# Minibinder variants against a Coemansia cysteine protease

The target was a cysteine protease from Coemansia, possibly a single domain of it.

Target sequence: MFSRFKLKIGLDCPFTVASIAREGAGMRLRELHGQWTPNTDCAGGPVDQCYSRNPRFLVRTDQETTVFARLQTPHTDNLPLINVSVFAFDDAVLGEMCASSGSYTNSPQGVATRSTAIGKSGPAEYLVVASTWDHDVDASFVLYFYSEHSVDITPLF

Starting binder: VTWEEYAESPLSEEEFQAMIERNVEQFLAQQGGLTPEERKRFEPEFAESFFQFYLDVRREARRRRR

Modelled complex:
Amino acid sequence: MFSRFKLKIGLDCPFTVASIAREGAGMRLRELHGQWTPNTDCAGGPVDQCYSRNPRFLVRTDQETTVFARLQTPHTDNLPLINVSVFAFDDAVLGEMCASSGSYTNSPQGVATRSTAIGKSGPAEYLVVASTWDHDVDASFVLYFYSEHSVDITPLF
Amino acid sequence: VTWEEYAESPLSEEEFQAMIERNVEQFLAQQGGLTPEERKRFEPEFAESFFQFYLDVRREARRRRR
């Protein structure tokens, strides 16, 4: 009774839709699609050494810009525990993690990084990693990448 | 798989190790709800995972340049 009633209310809850709209207001948006598949081990957190197999996106900026990323798994009956993280990647050298959604969670809204500035020292490259805590996840995801200024985004897989 | 196998890294081995340690520390600090025992167990696994992540990403980048 309680969970079923709450699901109906949640489906009509305007705060989820309004929060996403306000969070990205006035920013450019790139919508990127991908998937985790079990037969390629394309999923997993840093436990069991699966992290390097997750989908990732190369982001390039020519100037300082505020960005944030939201990762969601729409139309998934059993929401996976997910995370989205951003790493510096200058000259094809992986560097420091500069943004992350934090704990792996299975929220209906997905997970999001806080707003952060990238490209503070001029043109720069970053990797955005969409990961699950568990390996063998079979799910499609959508990455919403918001930026104040235009960026180039290329999937790497 | 060793650092020298992909010998075009601009980082020294010391710089590479320090970078991995910082990323592991940041990632562990962000994971809420971990017990002290879980953090102790996960730290070496995270380090190995980020080590492999660095190598795979570097390998891919070198392939794309060629």

All structures and binding outcomes below were computed, and none was measured.

## 1. Phe53His

Phe53, in the binder's third helix, lay against the target's Tyr51, Ser52, Phe87, Leu94 and Val129. The predicted verdict on Phe53His was greatly reduced binding. Histidine kept Ser52 and Leu94 and reached Arg56 and Leu127, but lost Tyr51, Phe87 and Val129. A smaller, polar ring probably suited this largely hydrophobic pocket poorly.

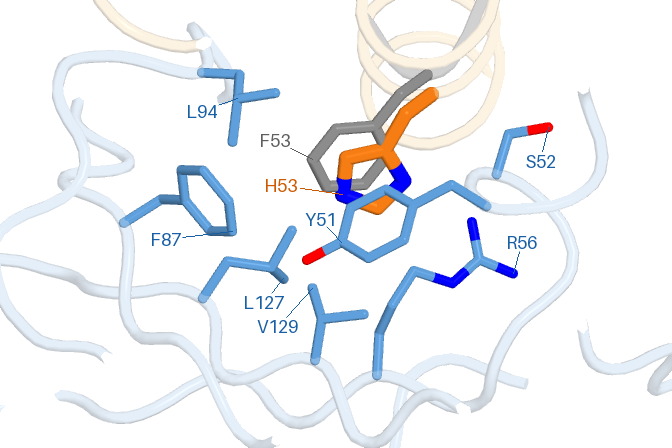
Phe53His (old side chain gray, new orange) with target residues in blue, including Tyr51, Phe87, Leu94 and Val129. Each close-up shows one of several predicted models, with close polar atoms joined by dashes; only those that persist from model to model count as bonds in the text.

## 2. Gln30Leu

Gln30, in the second helix, hydrogen-bonded to the target's Ser100, touched Gly102 and bonded through its backbone to Ser103. The Gln30Leu variant was predicted to bind more strongly and became the working design. Leucine gave up the Ser100 bond, kept the rest and added contact with the target's Met97. Covering that methionine was probably worth more than the polar bond.

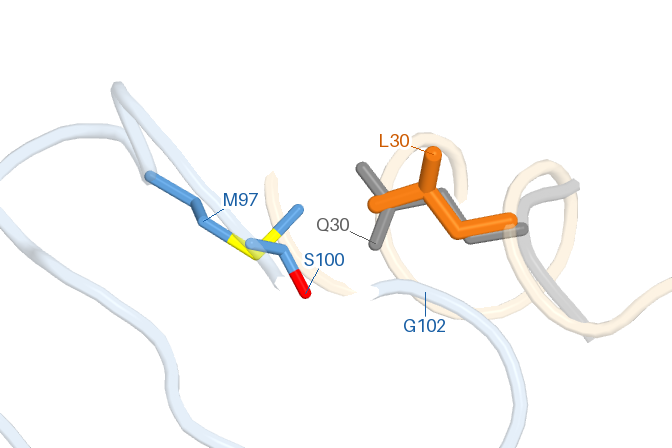
Gln30Leu with target Met97, Ser100 and Gly102.

## 3. Asn23Leu

Asn23, in the second helix, touched the target's Phe87 and Glu96 and hydrogen-bonded to the backbone of Gly95 and Met97. With Asn23Leu, the modelled association was about as strong as in the working design, so the edit was not kept. Leucine lost the hydrogen bonds but reached the target's Leu94, perhaps an even trade of polar for hydrophobic contact.

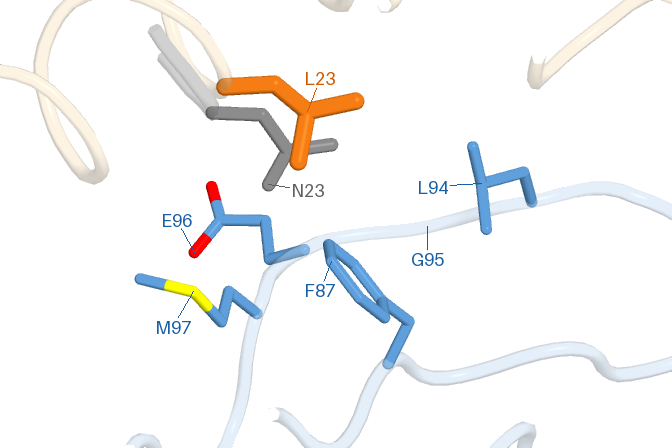
Asn23Leu with target Phe87 and Leu94 through Met97.

## 4. Glu45Phe

Glu45, in the third helix, rested on the target's Val47, close to the like charge of Asp48. The computed verdict on Glu45Phe was essentially unchanged binding, and glutamate stayed. Phenylalanine kept Val47, added the target's Gln49 and removed the charge pairing, which suggested that the repulsion had cost little.

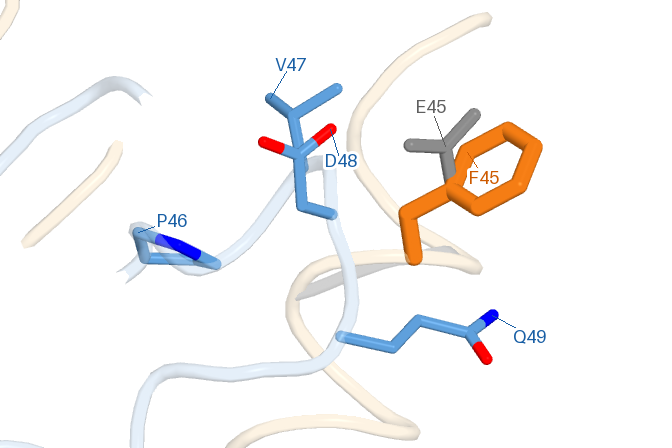
Glu45Phe with target Val47, Asp48 and Gln49.

## 5. Phe46Trp

Phe46, in the third helix, sat against the target's Pro46, Val47 and Trp133. The Phe46Trp variant was expected to bind about as strongly and was not adopted. Tryptophan kept Pro46 and exchanged Val47 and Trp133 for Tyr51. The larger ring apparently found comparable hydrophobic surface.

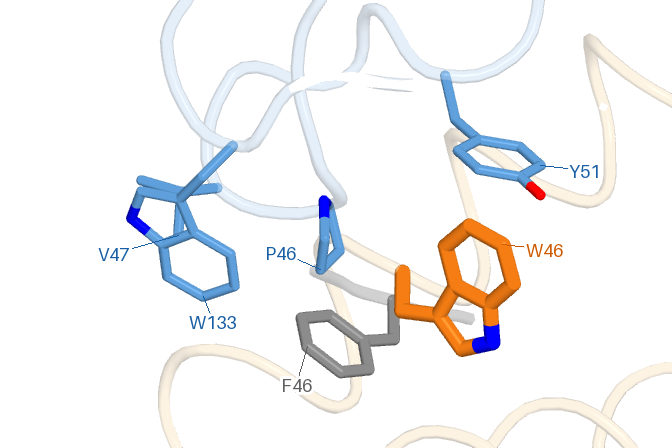
Phe46Trp with target Pro46, Val47, Tyr51 and Trp133.

## 6. Phe50Ile

Phe50, in the third helix, met the target's aromatic Tyr51 and Phe87. With Phe50Ile, the predicted association was far weaker than in the working design. Isoleucine retained only Tyr51, and the binder's Phe46 lost the target's Val47 and Trp133. The shorter, branched side chain probably could not span the site, loosening its neighbors too.

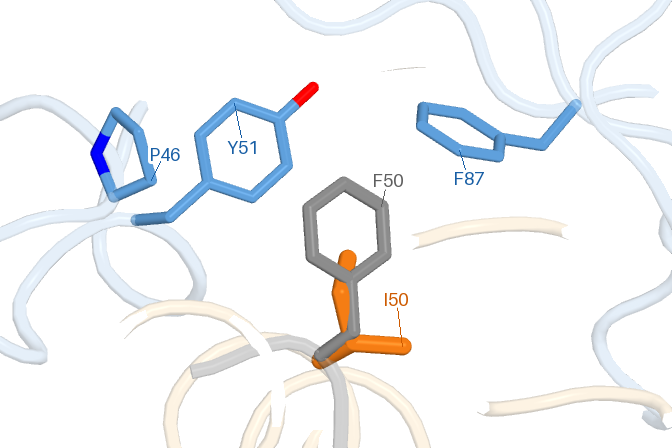
Phe50Ile with target Pro46, Tyr51 and Phe87.

## 7. Gln26Ala

Gln26, in the second helix, only grazed the target's Glu96 and Met97. The predicted verdict on Gln26Ala was little change in binding, and glutamine was retained. Alanine still brushed Met97. The longer side chain seemed to contribute little in this design.

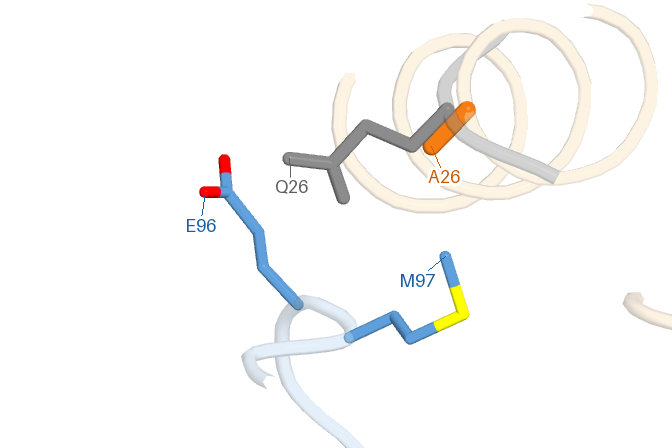
Gln26Ala with target Glu96 and Met97.

## 8. Glu60Asn

Glu60, in the third helix, formed a salt bridge with the target's Arg56. The Glu60Asn variant was predicted to bind much less strongly. Asparagine, shorter and neutral, found no lasting contact, and the binder's Asp56 lost its hydrogen bond to the target's Ser52. The salt bridge probably helped anchor this stretch of helix.

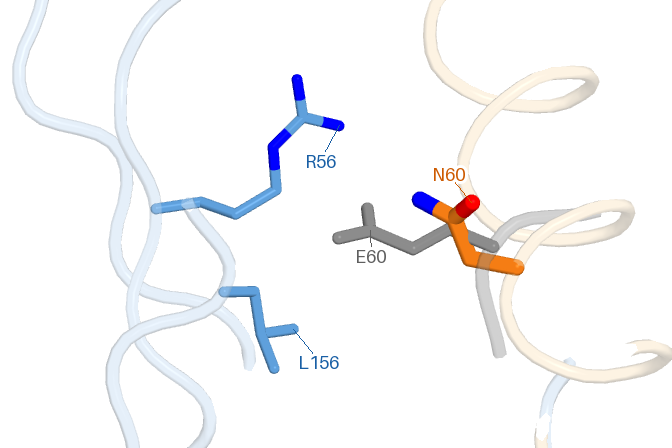
Glu60Asn with target Arg56 and Leu156.

## 9. Leu11Phe

Leu11, in a binder loop, leaned on the target's Val93. With Leu11Phe, the modelled association was far weaker than in the working design. Phenylalanine still touched Val93, while the binder's Ala61 lost the target's Phe89. The ring may have been too bulky, but the contacts did not explain so large a drop.

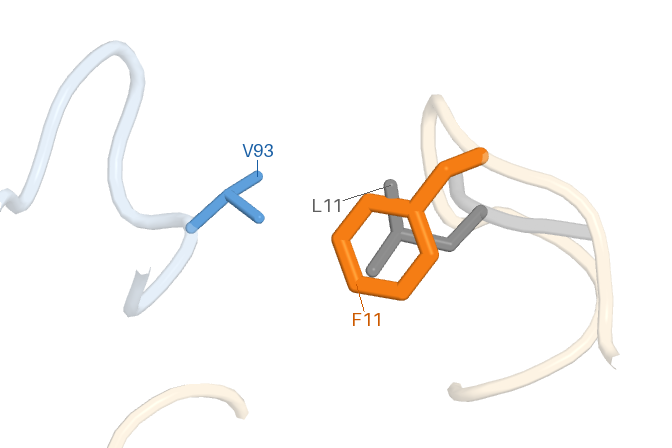
Leu11Phe with target Val93.

## 10. Glu45Arg

This edit reversed the charge of the binder's Glu45, which lay on the target's Val47 near Asp48. The computed verdict on Glu45Arg was roughly unchanged binding, and it was not carried forward. Arginine kept the Val47 contact and added a hydrogen bond to its backbone. With acidic, aromatic and basic residues faring alike, the position appeared permissive.

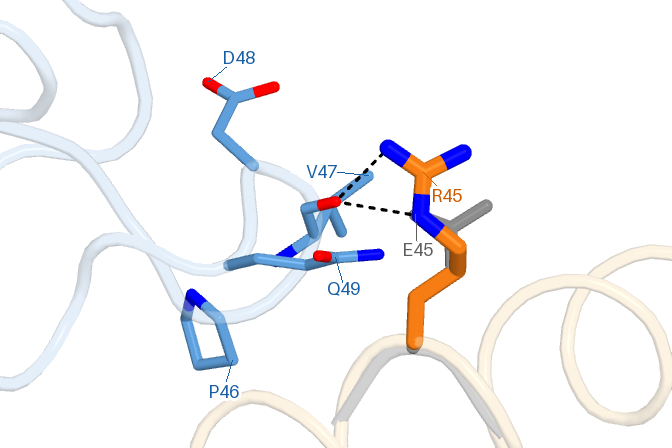
Glu45Arg with target Val47, Asp48 and Gln49.

## 11. Phe27Met

Phe27, in the second helix, pressed against the target's Pro46, Tyr51, Met97 and Tyr104. The Phe27Met variant was predicted to bind more strongly and became the working design, with Leu30 retained. Methionine made only light contact with the target's Pro46, Tyr51, Ser85 and Met97, while the binder's Gln26 gained a hydrogen bond to the Met97 backbone. A flexible side chain may have let the helix settle closer, though the contacts did not clearly account for the gain.

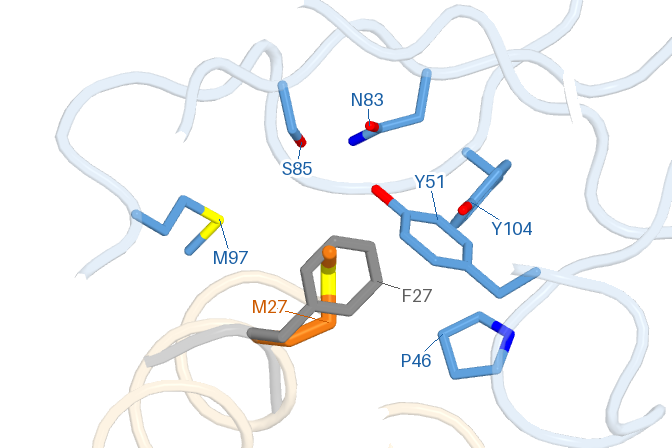
Phe27Met with target Pro46, Tyr51, Ser85, Met97 and Tyr104.

## 12. Arg65Met

Arg65, near the end of the third helix, formed a salt bridge with the target's Glu125. With Arg65Met, the predicted association was much weaker than in the working design. Methionine merely skimmed the target's Ala92. Farther away, the binder's Leu11 lost the target's Val93, and Asn23 lost Phe87 and its bond to Gly95. The charge pair probably helped hold the binder in position.

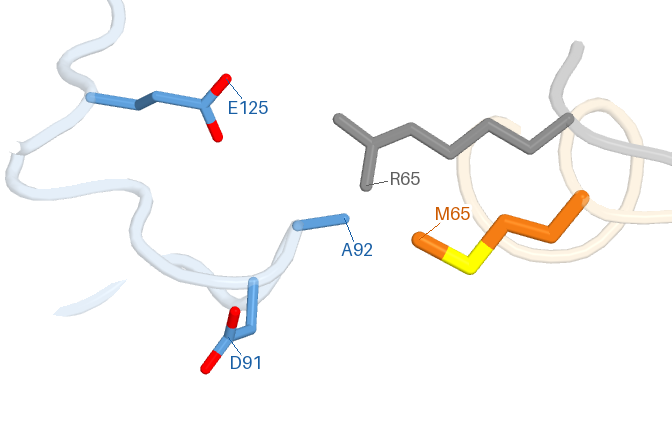
Arg65Met with target Asp91, Ala92 and Glu125.

## 13. Phe46Met

The binder's Phe46 still contacted the target's Pro46, Val47 and Trp133. The modelled verdict on Phe46Met was reduced binding. Methionine kept Pro46 and Val47 but missed Trp133, and the binder's Ser49 and Phe50 stopped resting on Pro46. Since tryptophan had also given up Trp133 without penalty, the likelier cause was the loss of a broad aromatic ring.

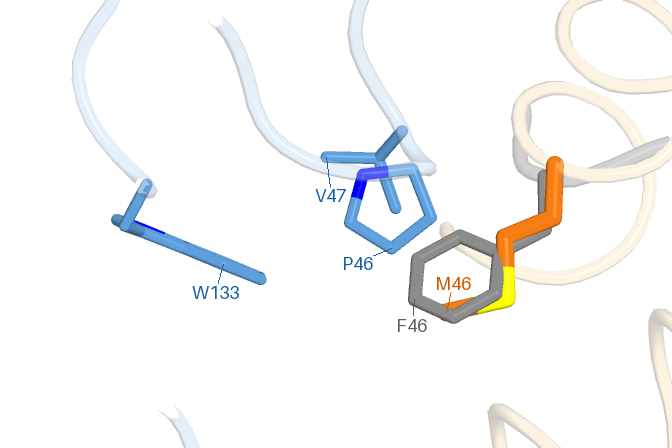
Phe46Met with target Pro46, Val47 and Trp133.

## 14. Phe53Tyr

This edit added a hydroxyl to the binder's Phe53, amid the target's Tyr51, Ser52, Phe87, Leu94 and Val129. The Phe53Tyr variant was expected to bind far less strongly. Its placement on the target was too uncertain for contacts to be read. Together with the histidine result, this suggested a pocket intolerant of polar groups.

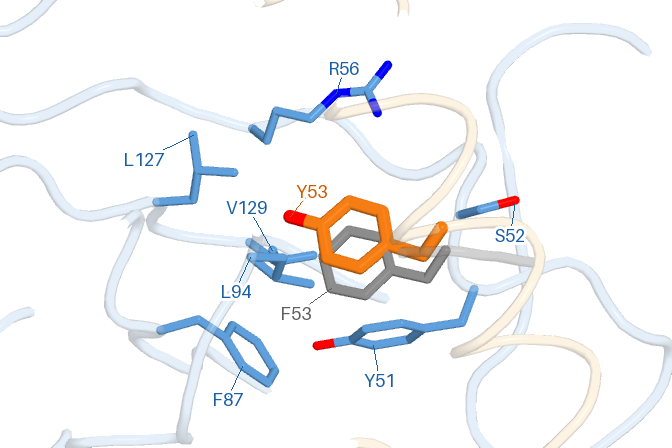
Phe53Tyr with target Tyr51, Ser52, Phe87, Leu94 and Val129.

## 15. Leu30Lys

The binder's Leu30 covered the target's Met97 and Gly102 and bonded through its backbone to Ser103. With Leu30Lys, the computed association was far weaker than in the working design. The binder shifted, and lysine kept only a backbone hydrogen bond to Ser103. A charge seemed poorly suited to a patch that accepted neutral glutamine and preferred leucine.

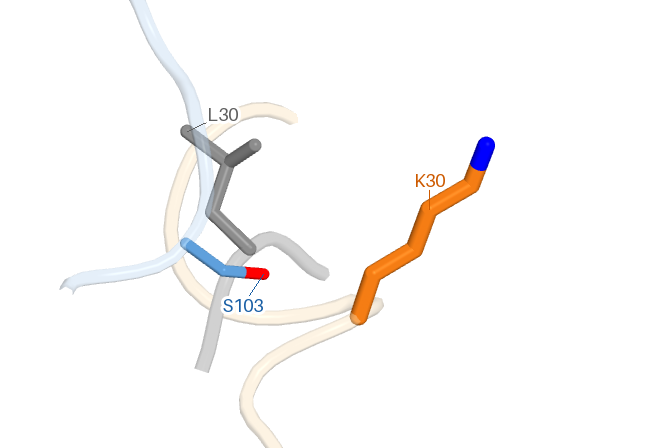
Leu30Lys with target Ser103, the old binder laid onto the new pose.

## 16. Phe46His

This edit placed a polar ring at the binder's Phe46, against the target's Pro46, Val47 and Trp133. The predicted verdict on Phe46His was sharply reduced binding. No reliable binding arrangement emerged, so the new contacts were unknown. Read alongside tryptophan and methionine, the result suggested that the ring needed to be large and hydrophobic as well as aromatic.

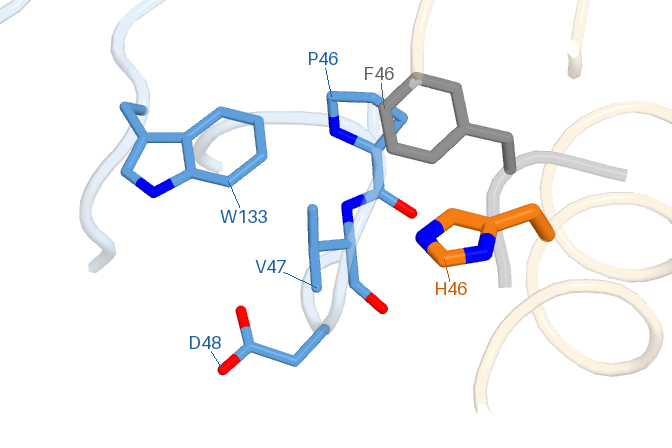
Phe46His with target Pro46, Val47, Asp48 and Trp133.

## 17. Phe42Asp

Phe42, early in the third helix, lay against the target's Val47 and Trp133. The Phe42Asp variant was predicted to bind much less strongly. Aspartate kept Val47 but lost Trp133. The binder's Tyr54 gained contact with the target's Gly95, while Leu11 and Asn23 lost contacts. A short, charged side chain was probably a poor cover for this hydrophobic surface.

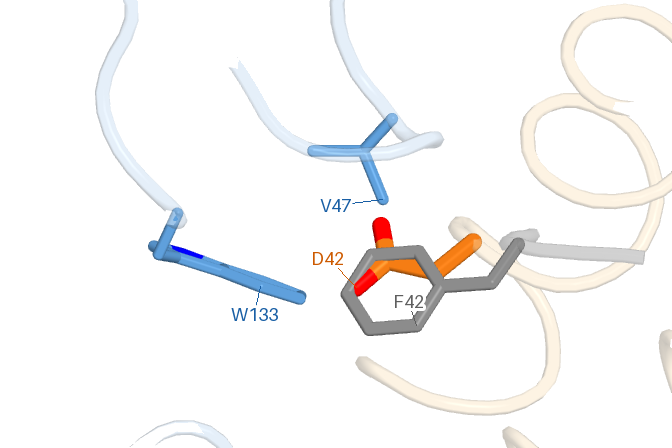
Phe42Asp with target Val47 and Trp133.

## 18. Arg22Gln

Arg22, in the second helix, formed a salt bridge with the target's Glu96. With Arg22Gln, the modelled association was weaker than in the working design. Glutamine only brushed Glu96, so the missing charge pair was the likely cause.

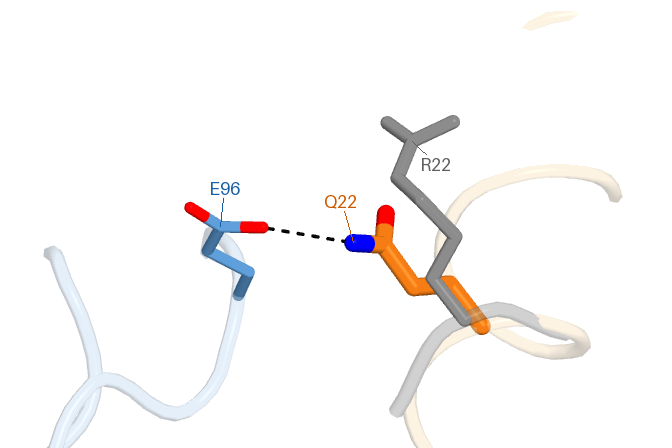
Arg22Gln with target Glu96.

## The resulting design

The best design carried Gln30Leu and Phe27Met. It was predicted to bind far more strongly than the starting binder, with a confidently modelled interface.

Final binder: VTWEEYAESPLSEEEFQAMIERNVEQMLALQGGLTPEERKRFEPEFAESFFQFYLDVRREARRRRR

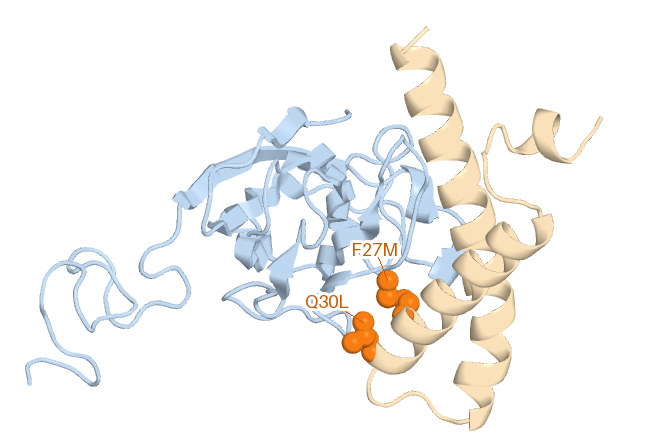
The whole final complex, with the target pale blue, the binder pale orange and the side chains that differ from the start as orange spheres.

## What this target wants from a binder

The predictions favored a row of hydrophobic aromatic residues along the binder's third helix: Phe42 against the target's Val47 and Trp133, phenylalanine or tryptophan at 46 over Pro46, Phe50 beside Phe87, and Phe53 in the pocket lined by Tyr51, Phe87, Leu94 and Val129. They argued against polar, charged or smaller replacements in this row, and even an added hydroxyl at 53.

Around that core, they favored salt bridges from the binder's Arg22 to the target's Glu96, Glu60 to Arg56, and Arg65 to Glu125. Each neutral replacement tried lowered predicted binding, most severely at 60 and 65.

Near the target's Met97, the models preferred nonaromatic hydrophobic side chains, with methionine at binder position 27 and leucine at 30, where lysine was strongly disfavored. Against the target's Val93, they preferred leucine to phenylalanine at binder position 11. Binder positions 23, 26 and 45 tolerated the edits tried, but offered no predicted gain.